Side-chain preferences of a minibinder against DsrT

The target was bacterial DsrT, a putative component of the dissimilatory sulfate reduction system.

Target sequence: MTLEKFLSLKRADILKKWFDLILETYPADTSTFLRNQKNPFTNPVGNTIYQGMEKILDELTGQASGILSEFLDNIIRVRAVQDFLPSQAVSFVFSLKKVIREELRQSFQGSPPYEEVLSLEDKIDALALSSFDLFMKCREKLYDIKANEMRNMTFRLLQRVNDIGGGGEKRNDPTESNEDNAKEKEVSQ

Starting binder sequence: SAEEKAEELKEKVVRDIEKKFGVDLTNRVYPVTETDSNQIYYFRASNEDITITGQIDVFNRKGKFAANAFVKDEDGKLIASFTESL

A model of the two together, with the target as the first chain:
């Protein structure tokens, strides 16, 4: 039996175990919300993760031809805004290797085709590296947002000190201009 | 249009969060990633009682739109979620 044929027969078991592992990277409350993945209208995030994993597995095992980066992107974008270290966010890609090895140990009759397994694991490792690159790109945007928020808080603090009265006039427009120096950080109205 | 539907859903979820927690999300919802199919936002807001953070995810699945939000407290504990669809 080929590796592709075996993985096709075990597809449902592999997906279930793999999905359980990515959910374990979340706090228990979040994991509970994500677990009911079948209805995209009640749990779009959990459904997106499961569908992405399904398509990645099918592409890696020759069951479908698709765009691995697109499926990966959907999962990684969700996780990049969550409170993960980079290794934590992408660790689920490596856990697929563990799930496949365990399924082979439990259910493969005879000697597994080790060259095919090594080749598949090389593809999984490459996918993990791509996941890291994508995660960092998304995380850089998030850090820019947080840095700008910190600068805005510092600017408002300096405005309150300069306005003497503190609290300063609330300005909602970030295009506040320095058209003249007459404002010299003076009284707010 | 798809952009109008996505914005409508984002605003519905924003109103859900504001109503539940008594916070103002005006100018505090930041796009992190933007594609035709998915938009993911970060938010942080507070009032005198609570500070919340979280994400809003807007999805387009073959012309059917849904949005989800996860809301966390200062310690990162999930304290609410919201889902809206068109």
């Amino acid at each position: 039996m080929t590796l592709e044929k075996f993985l096709s027969l075990k597809r449902a078991d592999i997906l279930k175990k793999w999905f359980d592992l990515i959910l374990e990277t979340y706090p228990a409350d979040t994991s509970t919300f994500l677990r009911n993945q079948k209805n995209p209208f009640t749990n779009p995030v959990g459904n997106t993760i499961y569908q992405g994993m399904e398509k990645i597995l099918d592409e890696l095992t020759g069951q479908a031809s698709g765009i691995l980066s697109e499926f990966l992107d959907n999962i990684i974008r969700v996780r990049a805004v969550q409170d993960f270290l980079p290794s934590q966010a992408v660790s689920f890609v490596f856990s697929l290797k563990k799930v496949i090895r365990e399924e082979l140990r439990q259910s493969f009759q005879g000697s597994p085709p080790y060259e095919e397994v090594l080749s598949l694991e090389d593809k999984i490792d490459a996918l993990a590296l791509s996941s890291f690159d994508l995660f960092m790109k998304c995380r850089e945007k998030l850090y820019d947002i947080k840095a700008n928020e910190m600068r805005n808080m510092t600017f408002r603090l300096l405005q309150r000190v300069n306005d003497i009265g503190g609290g300063g006039e609330k300005r909602n427009d970030p295009t506040e201009s320095n058209e003249d120096n007459a404002k010299e950080k003076e009284v707010s109205q | 249009s798809a952009e109008e539907k996505a914005e409508e859903l984002k605003e519905k979820v924003v109103r859900d969060i504001e109503k539940k927690f008594g916070v103002d999300l005006t100018n505090r919802v930041y796009p992190v990633t933007e594609t035709d199919s998915n938009q993911i936002y970060y938010f942080r807001a507070s009032n005198e009682d609570i500070t919340i953070t979280g994400q809003i995810d807007v999805f387009n699945r073959k012309g059917k739109f849904a949005a989800n939000a996860f809301v966390k407290d200062e310690d990162g504990k999930l304290i609410a979620s919201f889902t809206e669809s068109l």

All structures were computed, and every effect on binding is a prediction drawn from them rather than a measurement.

1. The first mutant carried P31->L, in the binder's first strand, where the proline only grazed target K141 and I145. Once leucine was introduced, the design was predicted to bind far more tightly, and it became the working design. L31 made the same marginal contacts, so these did not explain the gain. Proline lacks an amide hydrogen and fits poorly in most strands, and its removal may have steadied the stretch bearing binder Y30, V32 and T33.

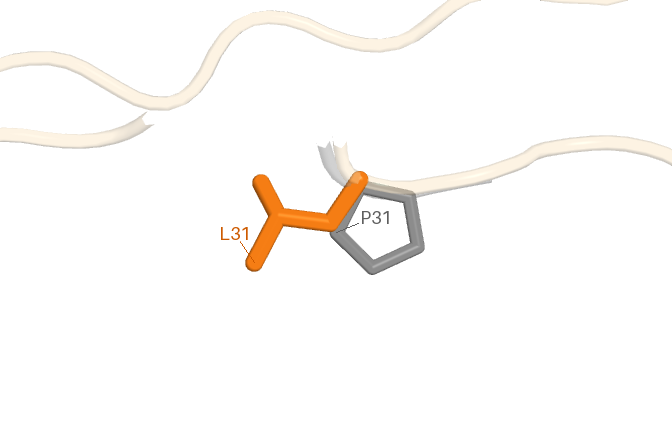
Close-up of P31->L, with the old side chain gray and the new one orange; target residues, blue in close-ups, are too distant to appear here. These views use one predicted model apiece and draw its polar contacts as dashes; the text counts only contacts that most of the models share.

2. The mutant L31->V/I40->L altered both that leucine and binder I40, which lay in the second strand against target R77, V78 and V81. Binding was computed for the pair, which hurt it severely, and the working design was retained. V31 remained peripheral, but L40 no longer reached target V78, and binder V32 parted from target L142. The branching of isoleucine may suit this patch better, although the effects of the two mutations could not be separated.

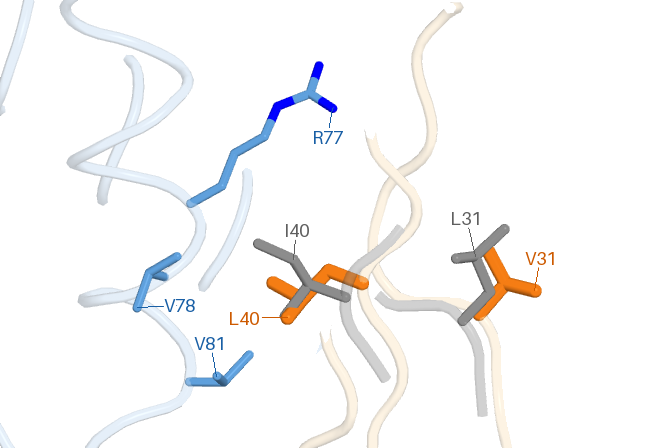
Close-up of L31->V/I40->L with target R77, V78 and V81.

3. In the third strand, Q55->M replaced a glutamine that rested on target V81 and Q82 and hydrogen-bonded to the latter. The change hurt predicted binding and was not kept. Methionine held only the packing against Q82, and the binder shifted, with its R61 exchanging a hydrogen bond to target T48 for one to Q51. The glutamine amide probably helped to position the sheet in a way that a nonpolar side chain of similar length could not.

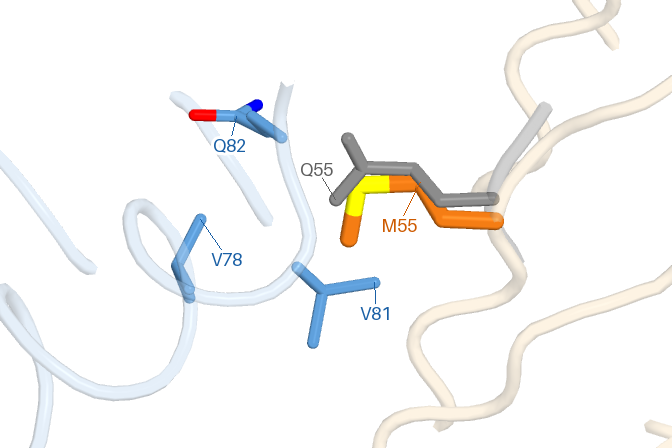
Close-up of Q55->M with target V78, V81 and Q82.

4. R44->E reversed the charge of a second-strand residue that lay against target E149. Swapping in glutamate was predicted to leave a weaker binder, so arginine stayed. E44 scarcely reached E149, and among other rearrangements binder D57 lost contact with target V45. The likely cause was that a favorable pairing of opposite charges had become a repulsive one.

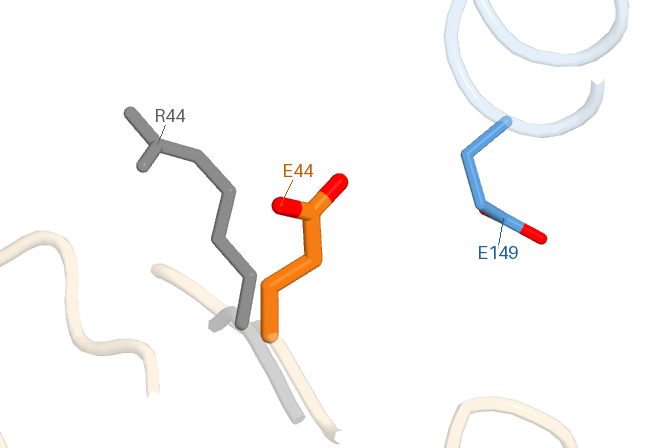
Close-up of R44->E with target E149.

5. F59->N exchanged a third-strand phenylalanine whose ring sat on target P44, V45 and T48. With asparagine in place, the design became a far weaker binder in the prediction and was set aside. The mutant could not be placed reliably on the target, so its contacts were unknown. A small polar amide presumably could not replace the ring's coverage of this largely nonpolar surface.

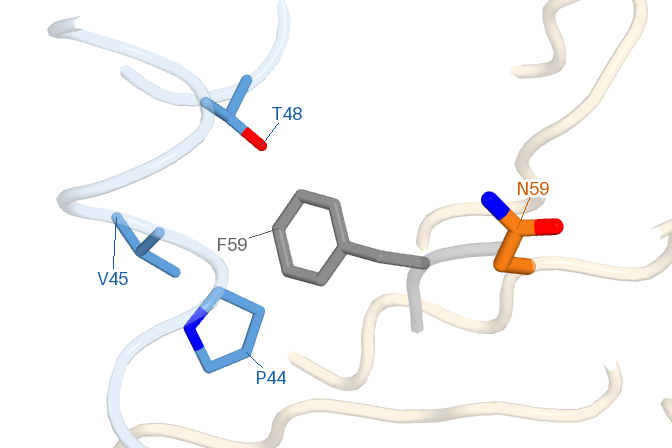
Close-up of F59->N, laid onto the earlier design's pose, with target P44, V45 and T48.

6. R28->Y/K72->H changed two basic binder residues: R28, in a loop near the similarly charged target R156, and K72, which formed a salt bridge from the fourth strand to target D83. Binding was modelled for the combination, which hurt it, and neither mutation was adopted. Y28 hydrogen-bonded to R156, whereas H72 found no lasting partner. Losing the salt bridge may have outweighed the relief of repulsion, but neither mutation was examined alone.

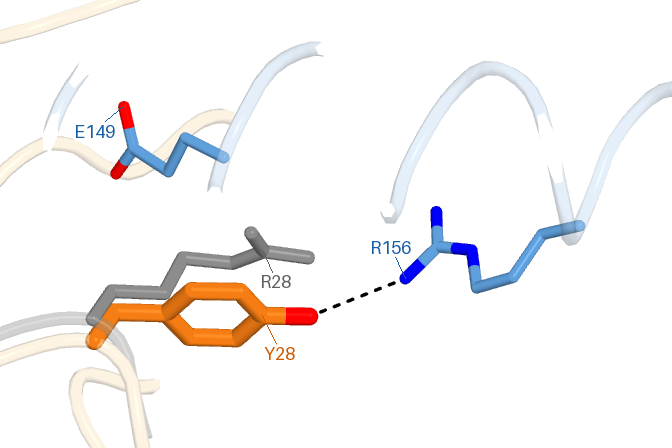
Close-up of R28->Y with target E149 and R156.

7. N38->Q lengthened a second-strand side chain that only brushed target T48 and N74. The change helped predicted binding and joined P31->L in the working design. Q38 packed against target N74 and hydrogen-bonded to its backbone, suggesting that the extra methylene brought the amide within reach. Binder Q55 also gained a hydrogen bond to the backbone of target V78, while binder D57 and N68 gave up some packing.

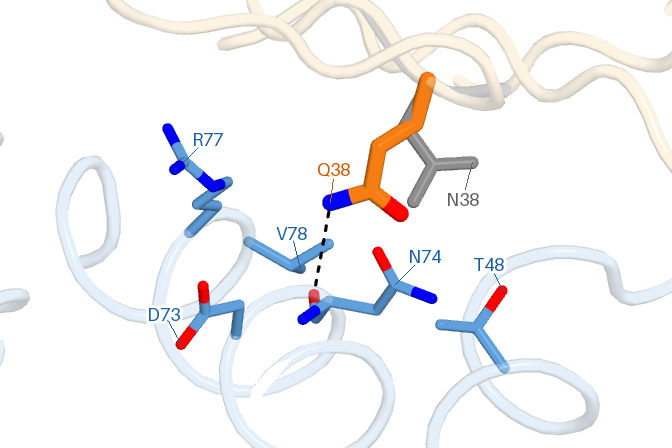
Close-up of N38->Q with target T48, D73, N74, R77 and V78.

8. T35->Y placed an aromatic ring in the first strand, where threonine had leaned on target R77. The swap was predicted to leave a much weaker binder and was discarded. Y35 reached target E70 and D73 as well as R77, but binder Q38 lost its packing on target N74, and binder Q55 and F59 lost their contacts with target V78. The bulky ring apparently made its own contacts at the expense of its neighbors'.

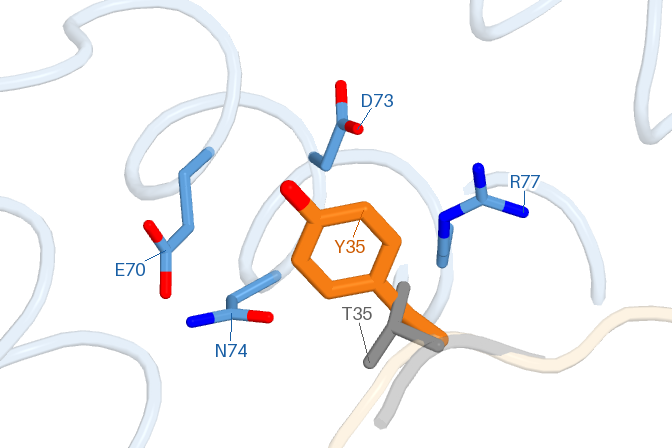
Close-up of T35->Y with target E70, D73, N74 and R77.

9. L86->M altered the binder's last residue, which made only glancing contact with target F41. Once methionine was introduced, predicted binding was neither appreciably tighter nor weaker, and leucine was retained. M86 had no persistent contact with the target, and added packing elsewhere brought no evident benefit. The end of the chain probably contributed little to the interface.

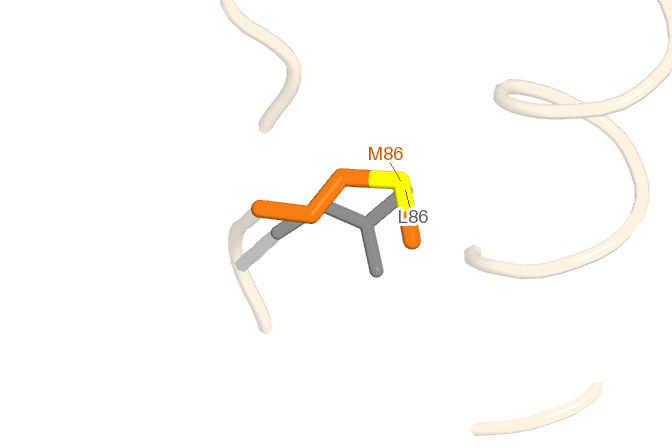
Close-up of L86->M, with no target residue near enough to be drawn.

10. I40->M changed only the isoleucine seated on target R77, V78 and V81. Binding was computed for this mutation, which hurt it, so I40 remained. Methionine touched the same residues, yet hydrogen bonds were lost from binder Q55 to target V78 and Q82, and from binder R61 to target N47. Together with the earlier leucine mutant, this suggested that nonpolar character was insufficient and that the compact, beta-branched shape of isoleucine mattered.

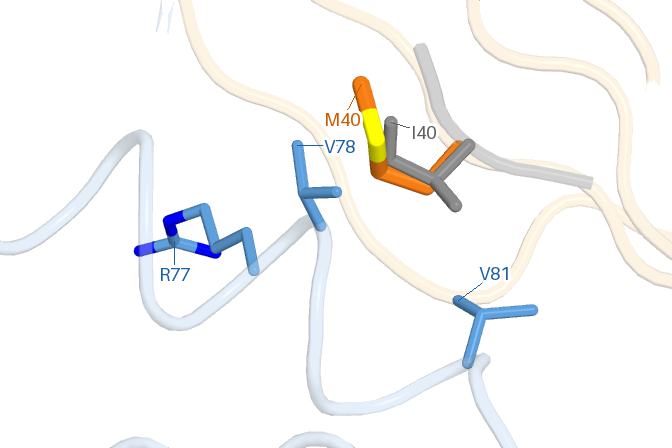
Close-up of I40->M with target R77, V78 and V81.

11. F59->W/K64->W put tryptophan in place of binder F59, then in contact with target P44, V45, T48 and V78, and binder K64, which lay along target F41. The double change greatly hurt predicted binding and was not carried forward. No dependable binding arrangement emerged. The large rings may have crowded the interface, which would fit a need for phenylalanine's size as well as its nonpolar character at position 59, but K64->W could also have been responsible.

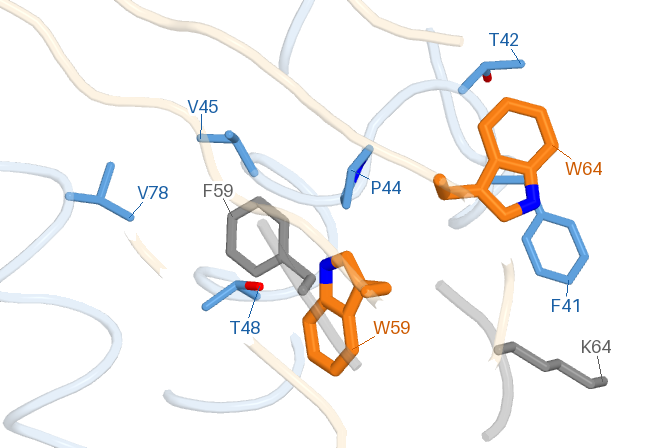
Close-up of F59->W/K64->W with target F41, T42, P44, V45, T48 and V78.

12. S81->I/E84->G modified the fifth strand, where S81 had no stable target contact and E84 only skimmed target F41. Swapping in the pair was predicted to give a stronger binder, and both mutations entered the working design. I81 settled against target F33, while G84 stayed marginal. Binder N68 gained packing on F33 and a hydrogen bond to the backbone of target T42, although binder Q55 lost its bond to target Q82. Covering the aromatic ring with isoleucine was a plausible source of the gain, but no mutant isolated it.

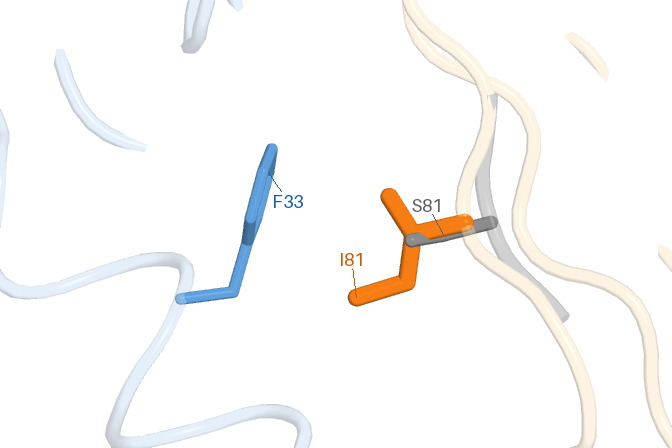
Close-up of S81->I with target F33.

13. Y41->F removed the hydroxyl from a second-strand tyrosine of the binder that hardly met target V81. With phenylalanine introduced, the design was predicted to bind about as tightly as before, and tyrosine was kept. The new ring was equally peripheral, so the hydroxyl seemed to play little part in binding.

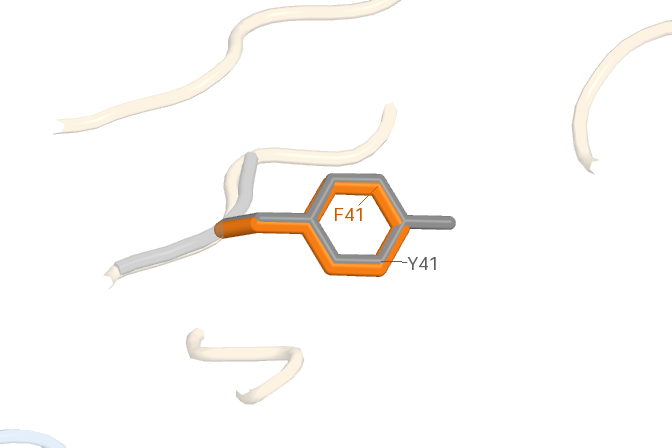
Close-up of Y41->F, with no target residue near enough to be drawn.

14. T35->L/A67->K replaced the threonine resting on target R77 and a fourth-strand alanine at the fringe of target P44. Binding was modelled for the pair, which hurt it, and the working design stood. L35 touched target D73 as well as R77, while K67 still only grazed P44. As with tyrosine, a larger and more hydrophobic residue at position 35 may have suited this charged surface poorly, though a cost from the lysine could not be excluded.

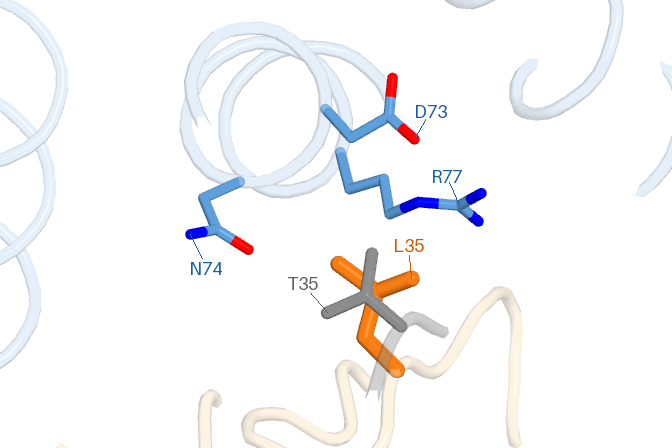
Close-up of T35->L with target D73, N74 and R77.

15. R61->Q substituted a third-strand arginine that hydrogen-bonded to target N47. The change was essentially neutral for predicted binding and was not adopted. Q61 lay against target P40 instead. Either the new packing offset the lost hydrogen bond, or that bond was worth little, as is common where water competes for polar groups.

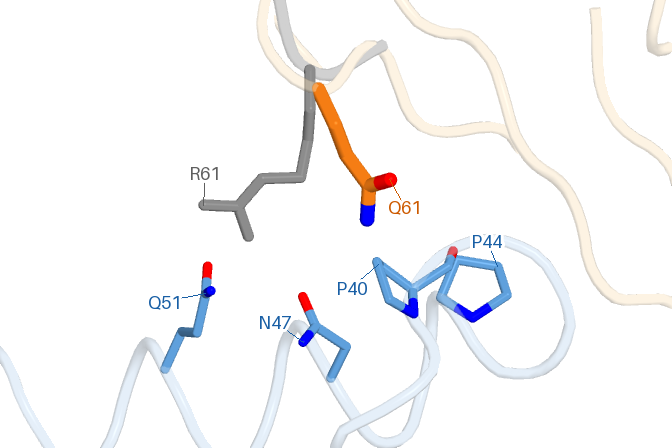
Close-up of R61->Q with target P40, P44, N47 and Q51.

16. T33->Y replaced a first-strand threonine that hydrogen-bonded to target R77 and packed against both R77 and C138. Swapping in tyrosine was predicted to leave a far weaker binder, so threonine stayed. Y33 still touched R77, but bonded to target D73 instead and lost C138. Binder V32, T35 and Q38 also lost packing on target L142, R77 and N74, respectively. The ring was probably too large for the space that threonine filled and disturbed the surrounding contacts.

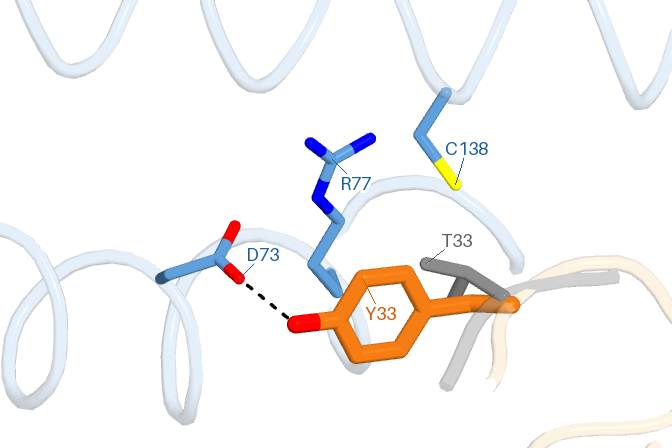
Close-up of T33->Y with target D73, R77 and C138.

17. T83->N changed a fifth-strand threonine in contact with target F33 and T42. Once asparagine was introduced, the modelled design was neither a clearly tighter nor a clearly weaker binder, and T83 was retained. N83 kept the contact with T42 but not with F33. That loss may have mattered little because binder N68, F70 and I81 also lay against F33.

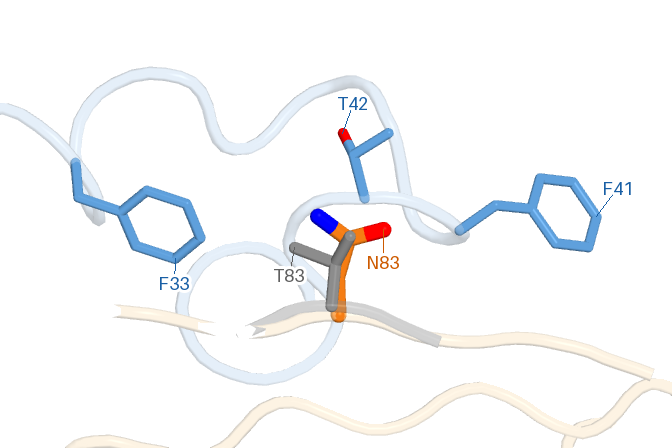
Close-up of T83->N with target F33, F41 and T42.

18. V32->I/T83->L enlarged binder V32, which sat among target V81, K141 and L142, and the same threonine beside target F33 and T42. Binding was computed for the combination, which hurt it badly, and the working design was unchanged. The mutant had no trustworthy placement from which to read contacts. Isoleucine may have overfilled a snug site, or position 83 may have needed a small polar residue such as threonine or asparagine; the pair did not distinguish these possibilities.

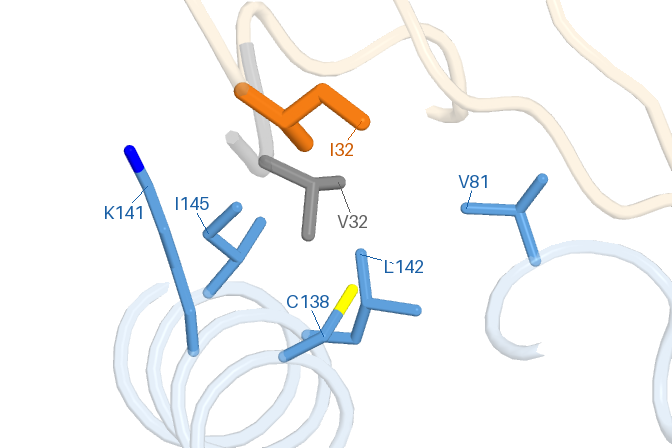
Close-up of V32->I with target V81, C138, K141, L142 and I145.

The best design overall was mutant 12, which carried P31->L/N38->Q/S81->I/E84->G relative to the start. It was predicted to bind far better than the starting binder, and its interface was modelled with confidence.

Final binder sequence: SAEEKAEELKEKVVRDIEKKFGVDLTNRVYLVTETDSQQIYYFRASNEDITITGQIDVFNRKGKFAANAFVKDEDGKLIAIFTGSL

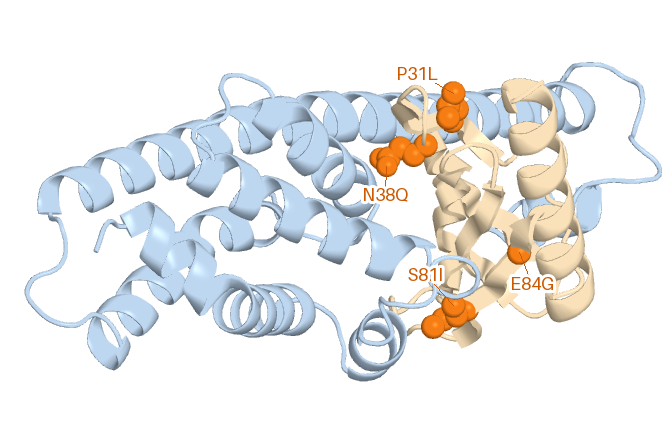
The whole final complex, with the target pale blue, the binder pale orange and the side chains that differ from the start as orange spheres.

Against DsrT, the predictions favored a sheet presenting closely fitted nonpolar side chains. Binder I40 lay on target R77, V78 and V81, and binder F59 on target P44, V45, T48 and V78, and neither was matched by any replacement tried. On one side, binder Y30, V32 and Y42 covered the target helix around L142 and I145. On the other, binder N68, F70, I81 and T83 gathered around target F33. The support for these flanking groups came mainly from modelled contacts, since few of their members were varied alone.

Among polar positions, the predictions favored small threonines at binder 33 and 35 beside target R77, glutamines at binder 38 and 55 that reached the target backbone at N74 and V78, and arginine at binder 44 facing target E149. Lysine at binder 72, opposite target D83, had less direct support. Leucine was strongly preferred to proline at binder 31 despite making little contact, whereas binder positions 41, 61, 83 and 86 tolerated the single mutations tried.

The changes to avoid, as modelled, were bulky rings at binder 33 or 35, a small polar residue at 59, loss of the amide at 55 and a negative charge at 44. Larger side chains that reached new target residues often came with weaker predicted binding, particularly when neighboring contacts were lost in exchange.